The target was a MobA-like NTP transferase domain-containing protein from Alteromonadales.

Target sequence: MNAALFNQGCLGVVLAGGKSSRMGSNKALLMRNKTAVNGQENMLSFSKNLLKNIGINNIVVSGSTDGIDVNSENFVTDQFAELGPMGGIYSVIKKYQPKSLLILPVDLPLMTKETLAQLKIKGELAQKACFFSDHFLPLYLPNNAFVEQFFTTHFLQYLQDNKGALSEKNNPNKNGPSIRSMFAQVPHQVLAVKSPQCLFNTNTPQEWQQAQQRFSV

Starting minibinder: NMYEEMANTSYQLAKRLLEIGDEDNLEYELKSMRRFIRNGDPEQKRIYQEYYDKFMKYQEEFLAQ

Predicted complex (target, then binder):
């Protein structure tokens, strides 16, 4: 079987968790503008459809399970709380061992398939991590030795420093590695975006309302 | 040597995972080392094989206690 015929070796990842507290609800379940044939599409479905529309057939969801029907989704829970914010990504890598990932946060309601495809194409050609200027997400991430070294180093460091006592799921490691810190070690390419509004992320009800005005106009 | 540092880090992590009994994460780490042994360039293969063999010896001694 030729992997290029299925998904070109790239696993789609929708980040559906994180800081939902400022929104008062799970951002993945926010309804996009109900126009025409897309009248029942929430942000989770929108994000998955963007990935499907650029040829990614294997898609998983990472993040909090609050309000998400885990039976209807290929959901990956964060099993590496000791790795802080990056634990969800590593949980996906551990479970699927993909050749590469295209990681899309659920809070980009203005994202387009053209912009996302550019990211995937450039990342595949360069065989490097690839993201847009000033925005570490969405991210094309090849699962190479540098990426493995990043996670292995931080996991080892945690185990040596903490004896594991503070890594219970009710006490996550707030000082775990950030996505920014990955790119101090992992080869990467930064792209300019033609339409910066594609990268407008929504973390508050006001930002969501602002984005919604752009859907209907 | 970057490959030496990377392989040693994997080896040290594998040792810690064995010691704390984290079988799932240990198996993942060993699979990762084997992938580099199988698919790396000649220098990467040699270095990762050396550390993999060190781990297998450590595991044998650890489990014999």

All structures were predicted, and each outcome came from comparing computed interfaces rather than from measurement.

## Design 1: Q44M

Per the model, Q44M probably boosted affinity greatly over the starting design. Q44, in binder helix 3, had no lasting contact with the target, whereas methionine lay against target A145. A nonpolar side chain presumably covered the alanine's methyl group better than an amide could. This design became the incumbent, the best so far and the basis for further swaps.

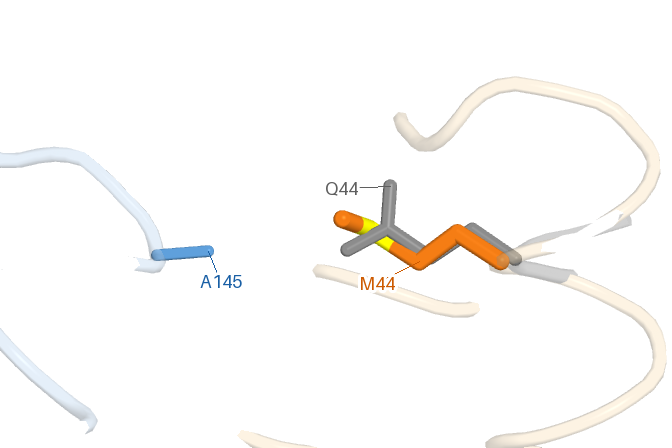
Q44M beside target A145, with the old side chain gray, the new one orange and the target blue. Each close-up shows one of several predicted models, with close polar atoms joined by dashes; some don't hold up in repeat predictions, and the text doesn't count them.

## Design 2: L13H/D22R/K31F

The predicted outcome of L13H/D22R/K31F was far looser binding than the incumbent's. Binder L13 had nestled against target T152, F155 and L156, while binder D22 and K31 only grazed the surface. The variant could not be placed reliably. Polar histidine in a largely nonpolar patch was a plausible cause, though not an isolated one.

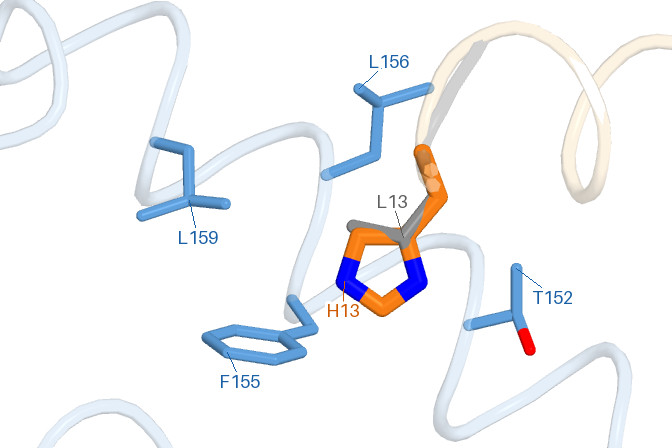
L13H, laid onto the earlier pose, with target T152, F155 and L156.

## Design 3: R16V

The R16V mutant was expected to bind less avidly than the incumbent. Valine still met target L159 but could not replace arginine's hydrogen bond to the backbone of target K163. Binder I20 also left L159, and a new salt bridge from binder E19 to K163 apparently did not compensate.

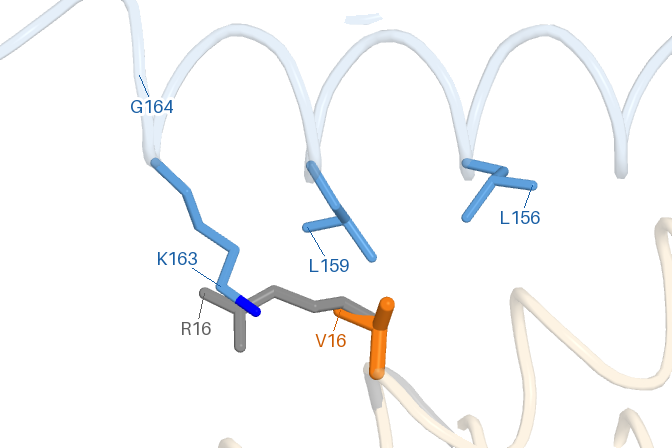
R16V near target L159 and K163.

## Design 4: M6H/Q12Y/R16N

Against the incumbent, M6H/Q12Y/R16N was predicted to make a much poorer binder. All the swaps altered contacts of binder helix 1: M6 with target A145 and Q149, Q12 with target L156, and R16 with target L159 and K163. No dependable pose emerged to show which mattered most.

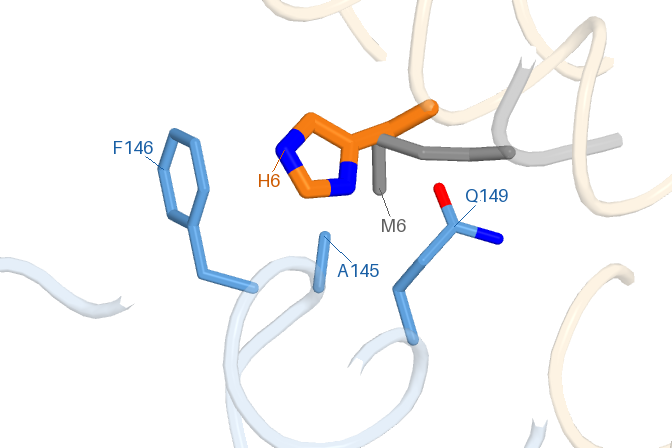
M6H with target A145, F146 and Q149.

## Design 5: L13A/E29M

Introducing L13A/E29M into the incumbent sharply lowered its predicted affinity. Alanine was probably too short to fill leucine's place against target T152, F155 and L156. Binder E29 had only brushed T152, but its swap could have contributed, and the new pose was uncertain.

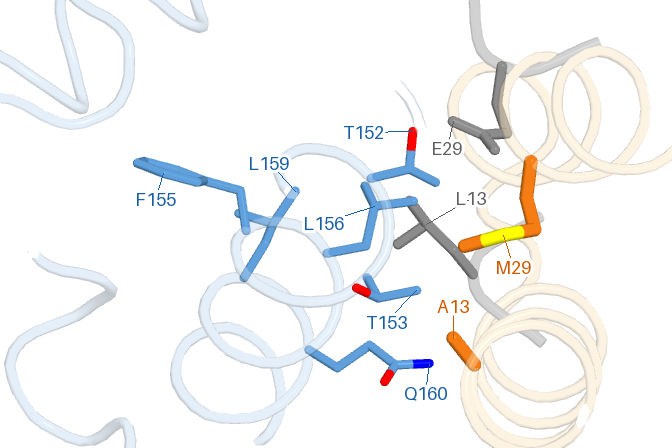
L13A/E29M with target T152, F155 and L156.

## Design 6: E4R/R16V/K31S

According to the model, E4R/R16V/K31S probably raised affinity, and it became the incumbent. Binder position 4 stayed clear of the target, position 31 still skimmed target Q97, and V16 kept target L159 while losing the bond to target K163. Elsewhere, binder D24 gained a salt bridge to target K94. Since R16V alone had hurt, the benefit presumably depended on one or both accompanying swaps, perhaps acting indirectly.

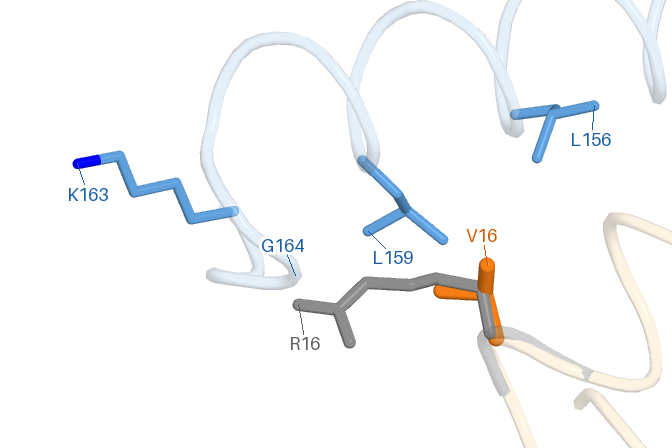
R16V with target L156, L159, K163 and G164.

## Design 7: I20R/F36R

For I20R/F36R, the computed outcome was a far looser complex than the incumbent's. Binder position 20 traded target G164 and L166 for L159. Binder F36 had covered target N144, A145 and E148; arginine kept A145 and formed a salt bridge with E148. The new polar contacts seemed a poor exchange for hydrophobic packing, although neither swap was tested alone.

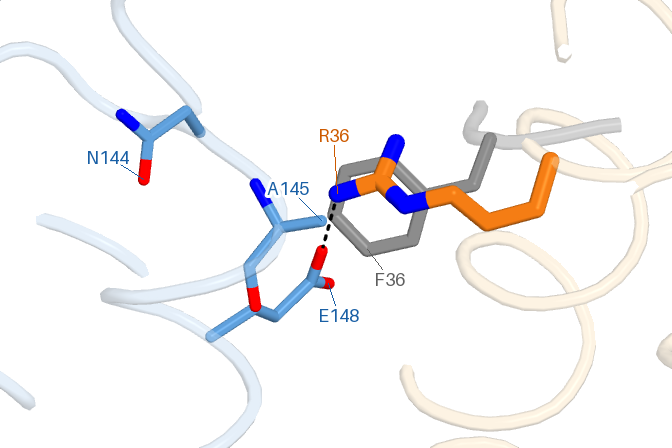
F36R with target N144, A145 and E148.

## Design 8: Y28V

The Y28V mutant was expected to bind far less avidly than the incumbent. Y28, in binder helix 2, had spanned target Y90, K94, Q97 and E148, hydrogen-bonding to the last. Valine reached only K94, and the binder's D24 salt bridge disappeared. A small, branched side chain apparently could not replace the broad ring.

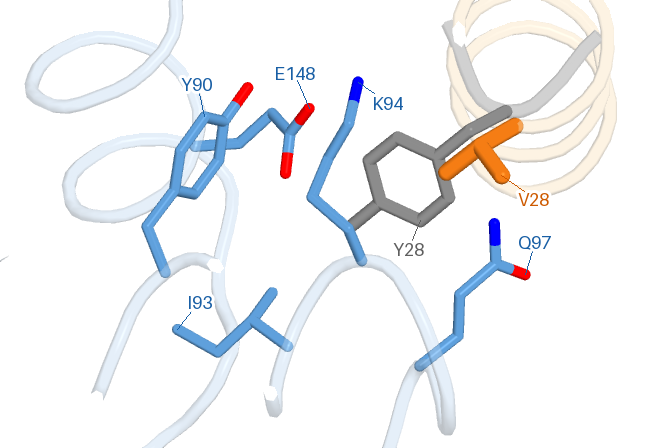
Y28V with target Y90, K94, Q97 and E148.

## Design 9: Y28W

Relative to the incumbent, Y28W was predicted to leave a much poorer binder. Tryptophan rested on target K94 and K95, abandoning Y90, Q97 and E148, while binder D24 and N25 lost their polar links to K94. The larger ring probably did not fit the tyrosine's site, so being aromatic was not enough.

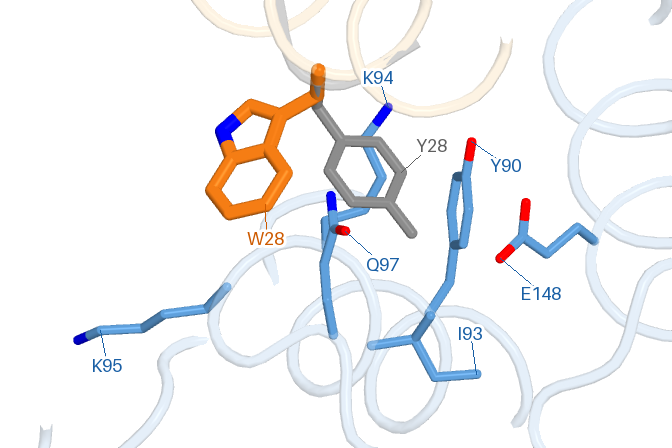
Y28W with target Y90, K94, K95 and Q97.

## Design 10: L13I/Y28W/F36W

Introducing L13I/Y28W/F36W cut modelled affinity far below the incumbent's. The binder shifted on the target, although I13 and W36 kept their predecessors' partners and I13 added target L159. Binder W28 again missed the tyrosine's site, meeting target Q79, K94 and K95. Its earlier effect suggested that it accounted for at least part of the loss.

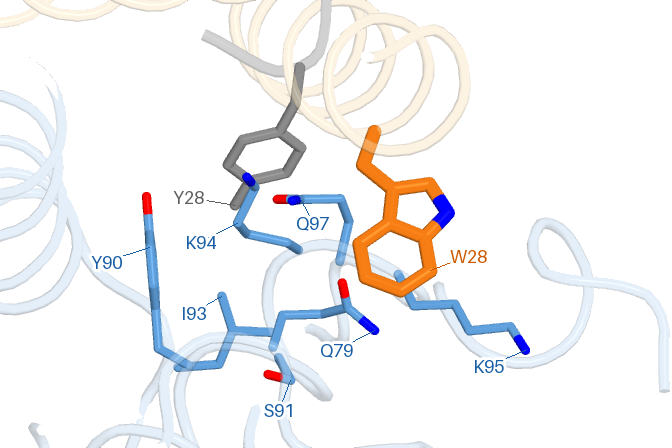
Y28W with target Q79, K94 and K95.

## Design 11: L13M/Y28W

Per the model, L13M/Y28W probably lowered the incumbent's affinity greatly. The swaps altered both the leucine facing target F155 and the tyrosine facing target Y90, and no trustworthy pose resulted. Methionine did not rescue Y28W, but its own effect remained unknown.

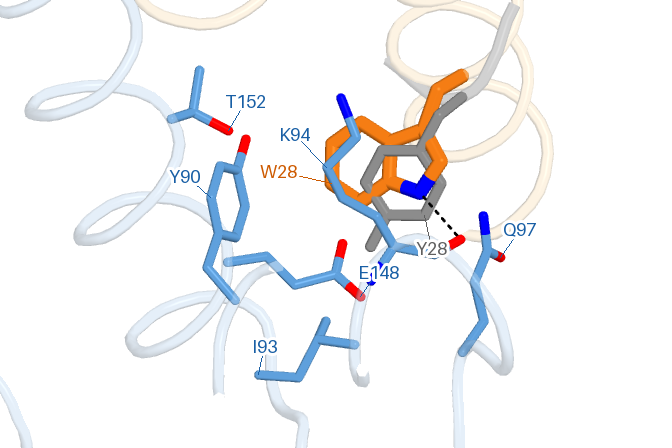
Y28W with target Y90, K94, E148 and T152.

## Design 12: Q12H/F36E

The predicted result of Q12H/F36E was a much looser binder than the incumbent. Histidine retained little of glutamine's contact with target L156. Glutamate kept target A145 but lost N144 and E148. Replacing a ring with a negative charge near acidic E148 was plausibly costly, though either swap could have contributed.

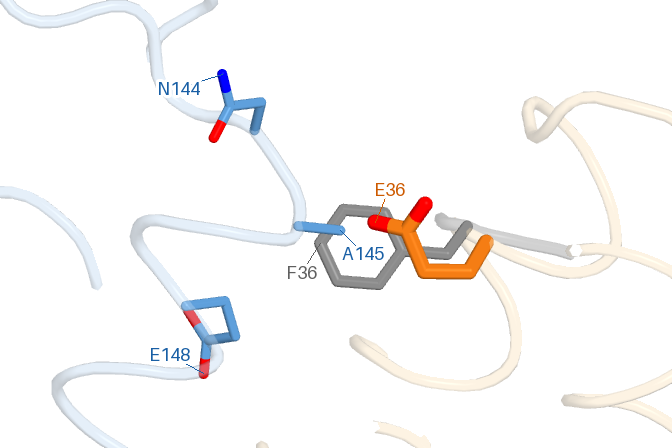
F36E with target N144, A145 and E148.

## Design 13: R35Y

The R35Y mutant was expected to bind much less avidly than the incumbent. Arginine had only lightly touched target Q97, N143 and E148, and tyrosine made no persistent contact. Binder M6, T9 and D24 also lost partners. The local contacts hardly explained so large an effect; positive charge near E148 may have helped seat the binder.

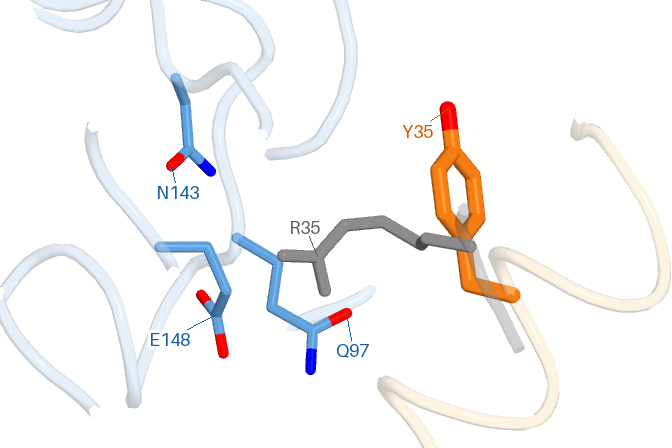
R35Y with target Q97, N143 and E148.

## Design 14: E29Q/N39E

Against the incumbent, E29Q/N39E was predicted to make a better binder, and both swaps were carried forward. Binder E29 had grazed target Y90 and T152, whereas glutamine hydrogen-bonded to Y90. A neutral amide may also have been easier to accommodate than a charge. Binder position 39 had no stable contact before or after, but an indirect contribution could not be excluded.

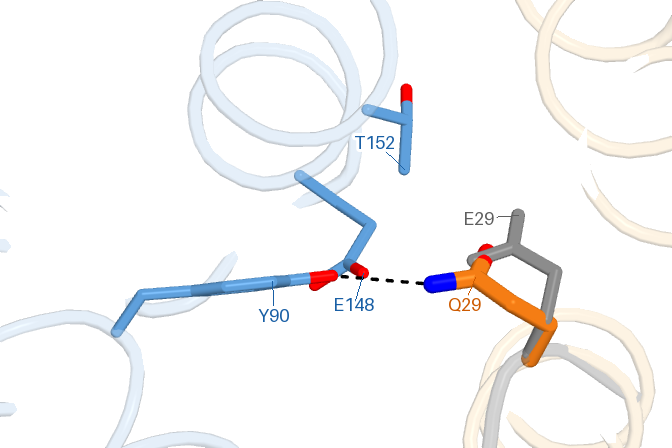
E29Q with target Y90, E148 and T152.

## Design 15: M44L

Introducing M44L left predicted affinity about the same, and the incumbent kept methionine. Both side chains lay against target A145, suggesting that the site called for nonpolar bulk rather than methionine specifically.

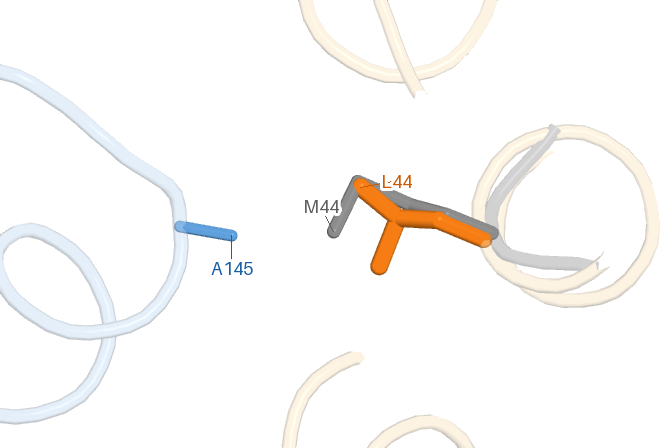
M44L beside target A145.

## Design 16: L13I

In the model, L13I probably weakened binding greatly relative to the incumbent. Isoleucine kept target T152 and L156 but lost F155, and neighbouring binder residues T9 and Q12 lost packing too. Isoleucine matches leucine in size but branches nearer the backbone, so shape appeared to matter here.

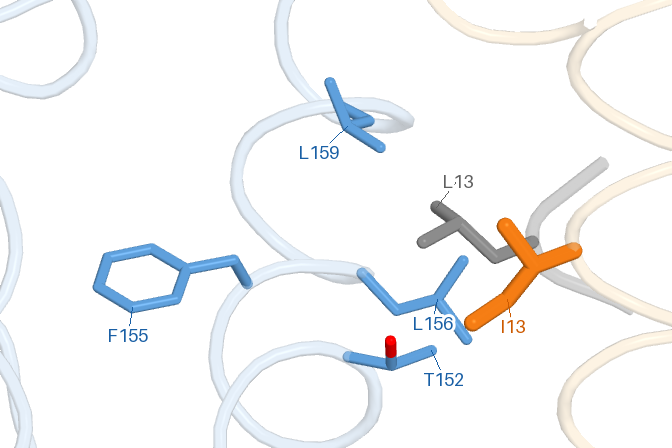
L13I with target T152, F155 and L156.

## Design 17: T9I/D24Y/N25T

The computed outcome of T9I/D24Y/N25T was far looser binding than the incumbent's. In the binder, I9 lost threonine's hydrogen bond to target Q149, Y24 touched target K94 without a salt bridge, and T25 preserved asparagine's contacts. Binder Q29 also lost its bond to target Y90. The missing polar links offered a likely explanation, without singling out one swap.

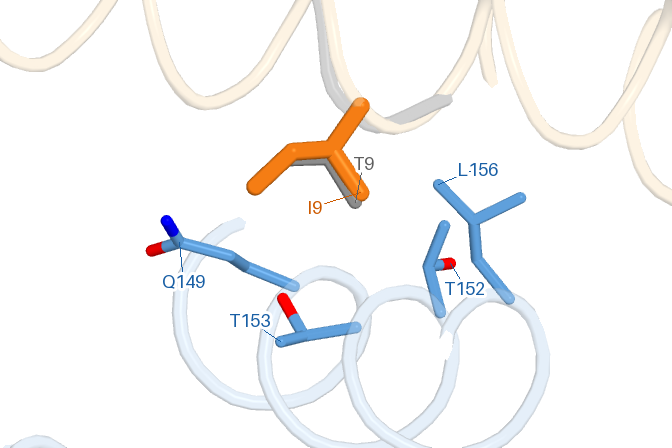
T9I with target Q149, T152 and T153.

## Design 18: Y28F

The Y28F mutant was expected to bind about as well as the incumbent, which was retained. Phenylalanine lost the hydrogen bond to target E148 but kept target Y90, K94 and Q97 and added I93. Together with the valine and tryptophan results, this suggested that the ring's fit mattered more than its hydroxyl.

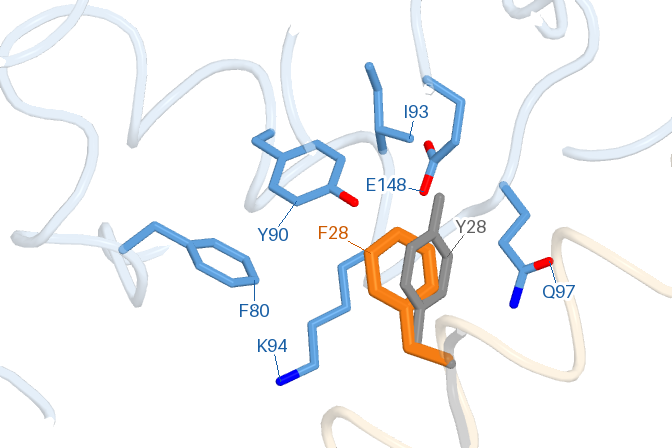
Y28F with target Y90, I93, K94, Q97 and E148.

## The overall best and its lessons

Design 14 was the best overall, carrying E4R/R16V/E29Q/K31S/N39E/Q44M, and was predicted to bind far better than the start.

Final sequence: NMYREMANTSYQLAKVLLEIGDEDNLEYQLSSMRRFIREGDPEMKRIYQEYYDKFMKYQEEFLAQ

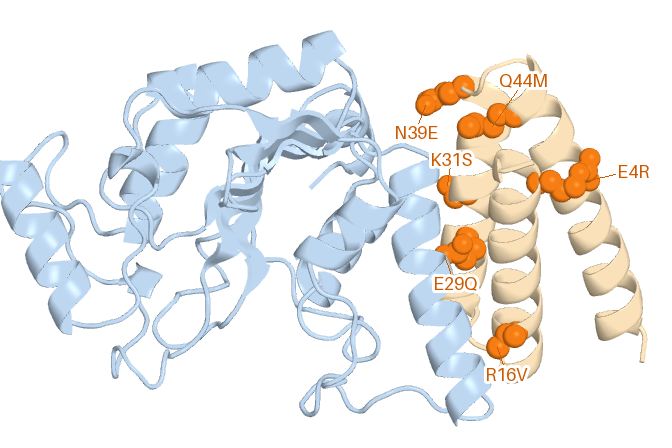
The final complex, with the target pale blue, the binder pale orange and side chains that differ from the start as orange spheres.

The predictions favored closely fitted side chains at the heart of the binder's interface: leucine at 13 against target T152, F155 and L156, and tyrosine or phenylalanine at 28 against target Y90, K94 and Q97. They also favored methionine or leucine at binder position 44, over target A145, and arginine rather than tyrosine at 35.

Combined swaps gave less direct support for keeping binder M6 and F36 around target A145, and for polar links from binder T9, D24 and Q29 to target Q149, K94 and Y90, respectively. The changes to avoid were branching near the backbone at binder position 13, a much smaller or larger side chain at 28, an unaccompanied valine swap at 16 and, more tentatively, a charge at 36.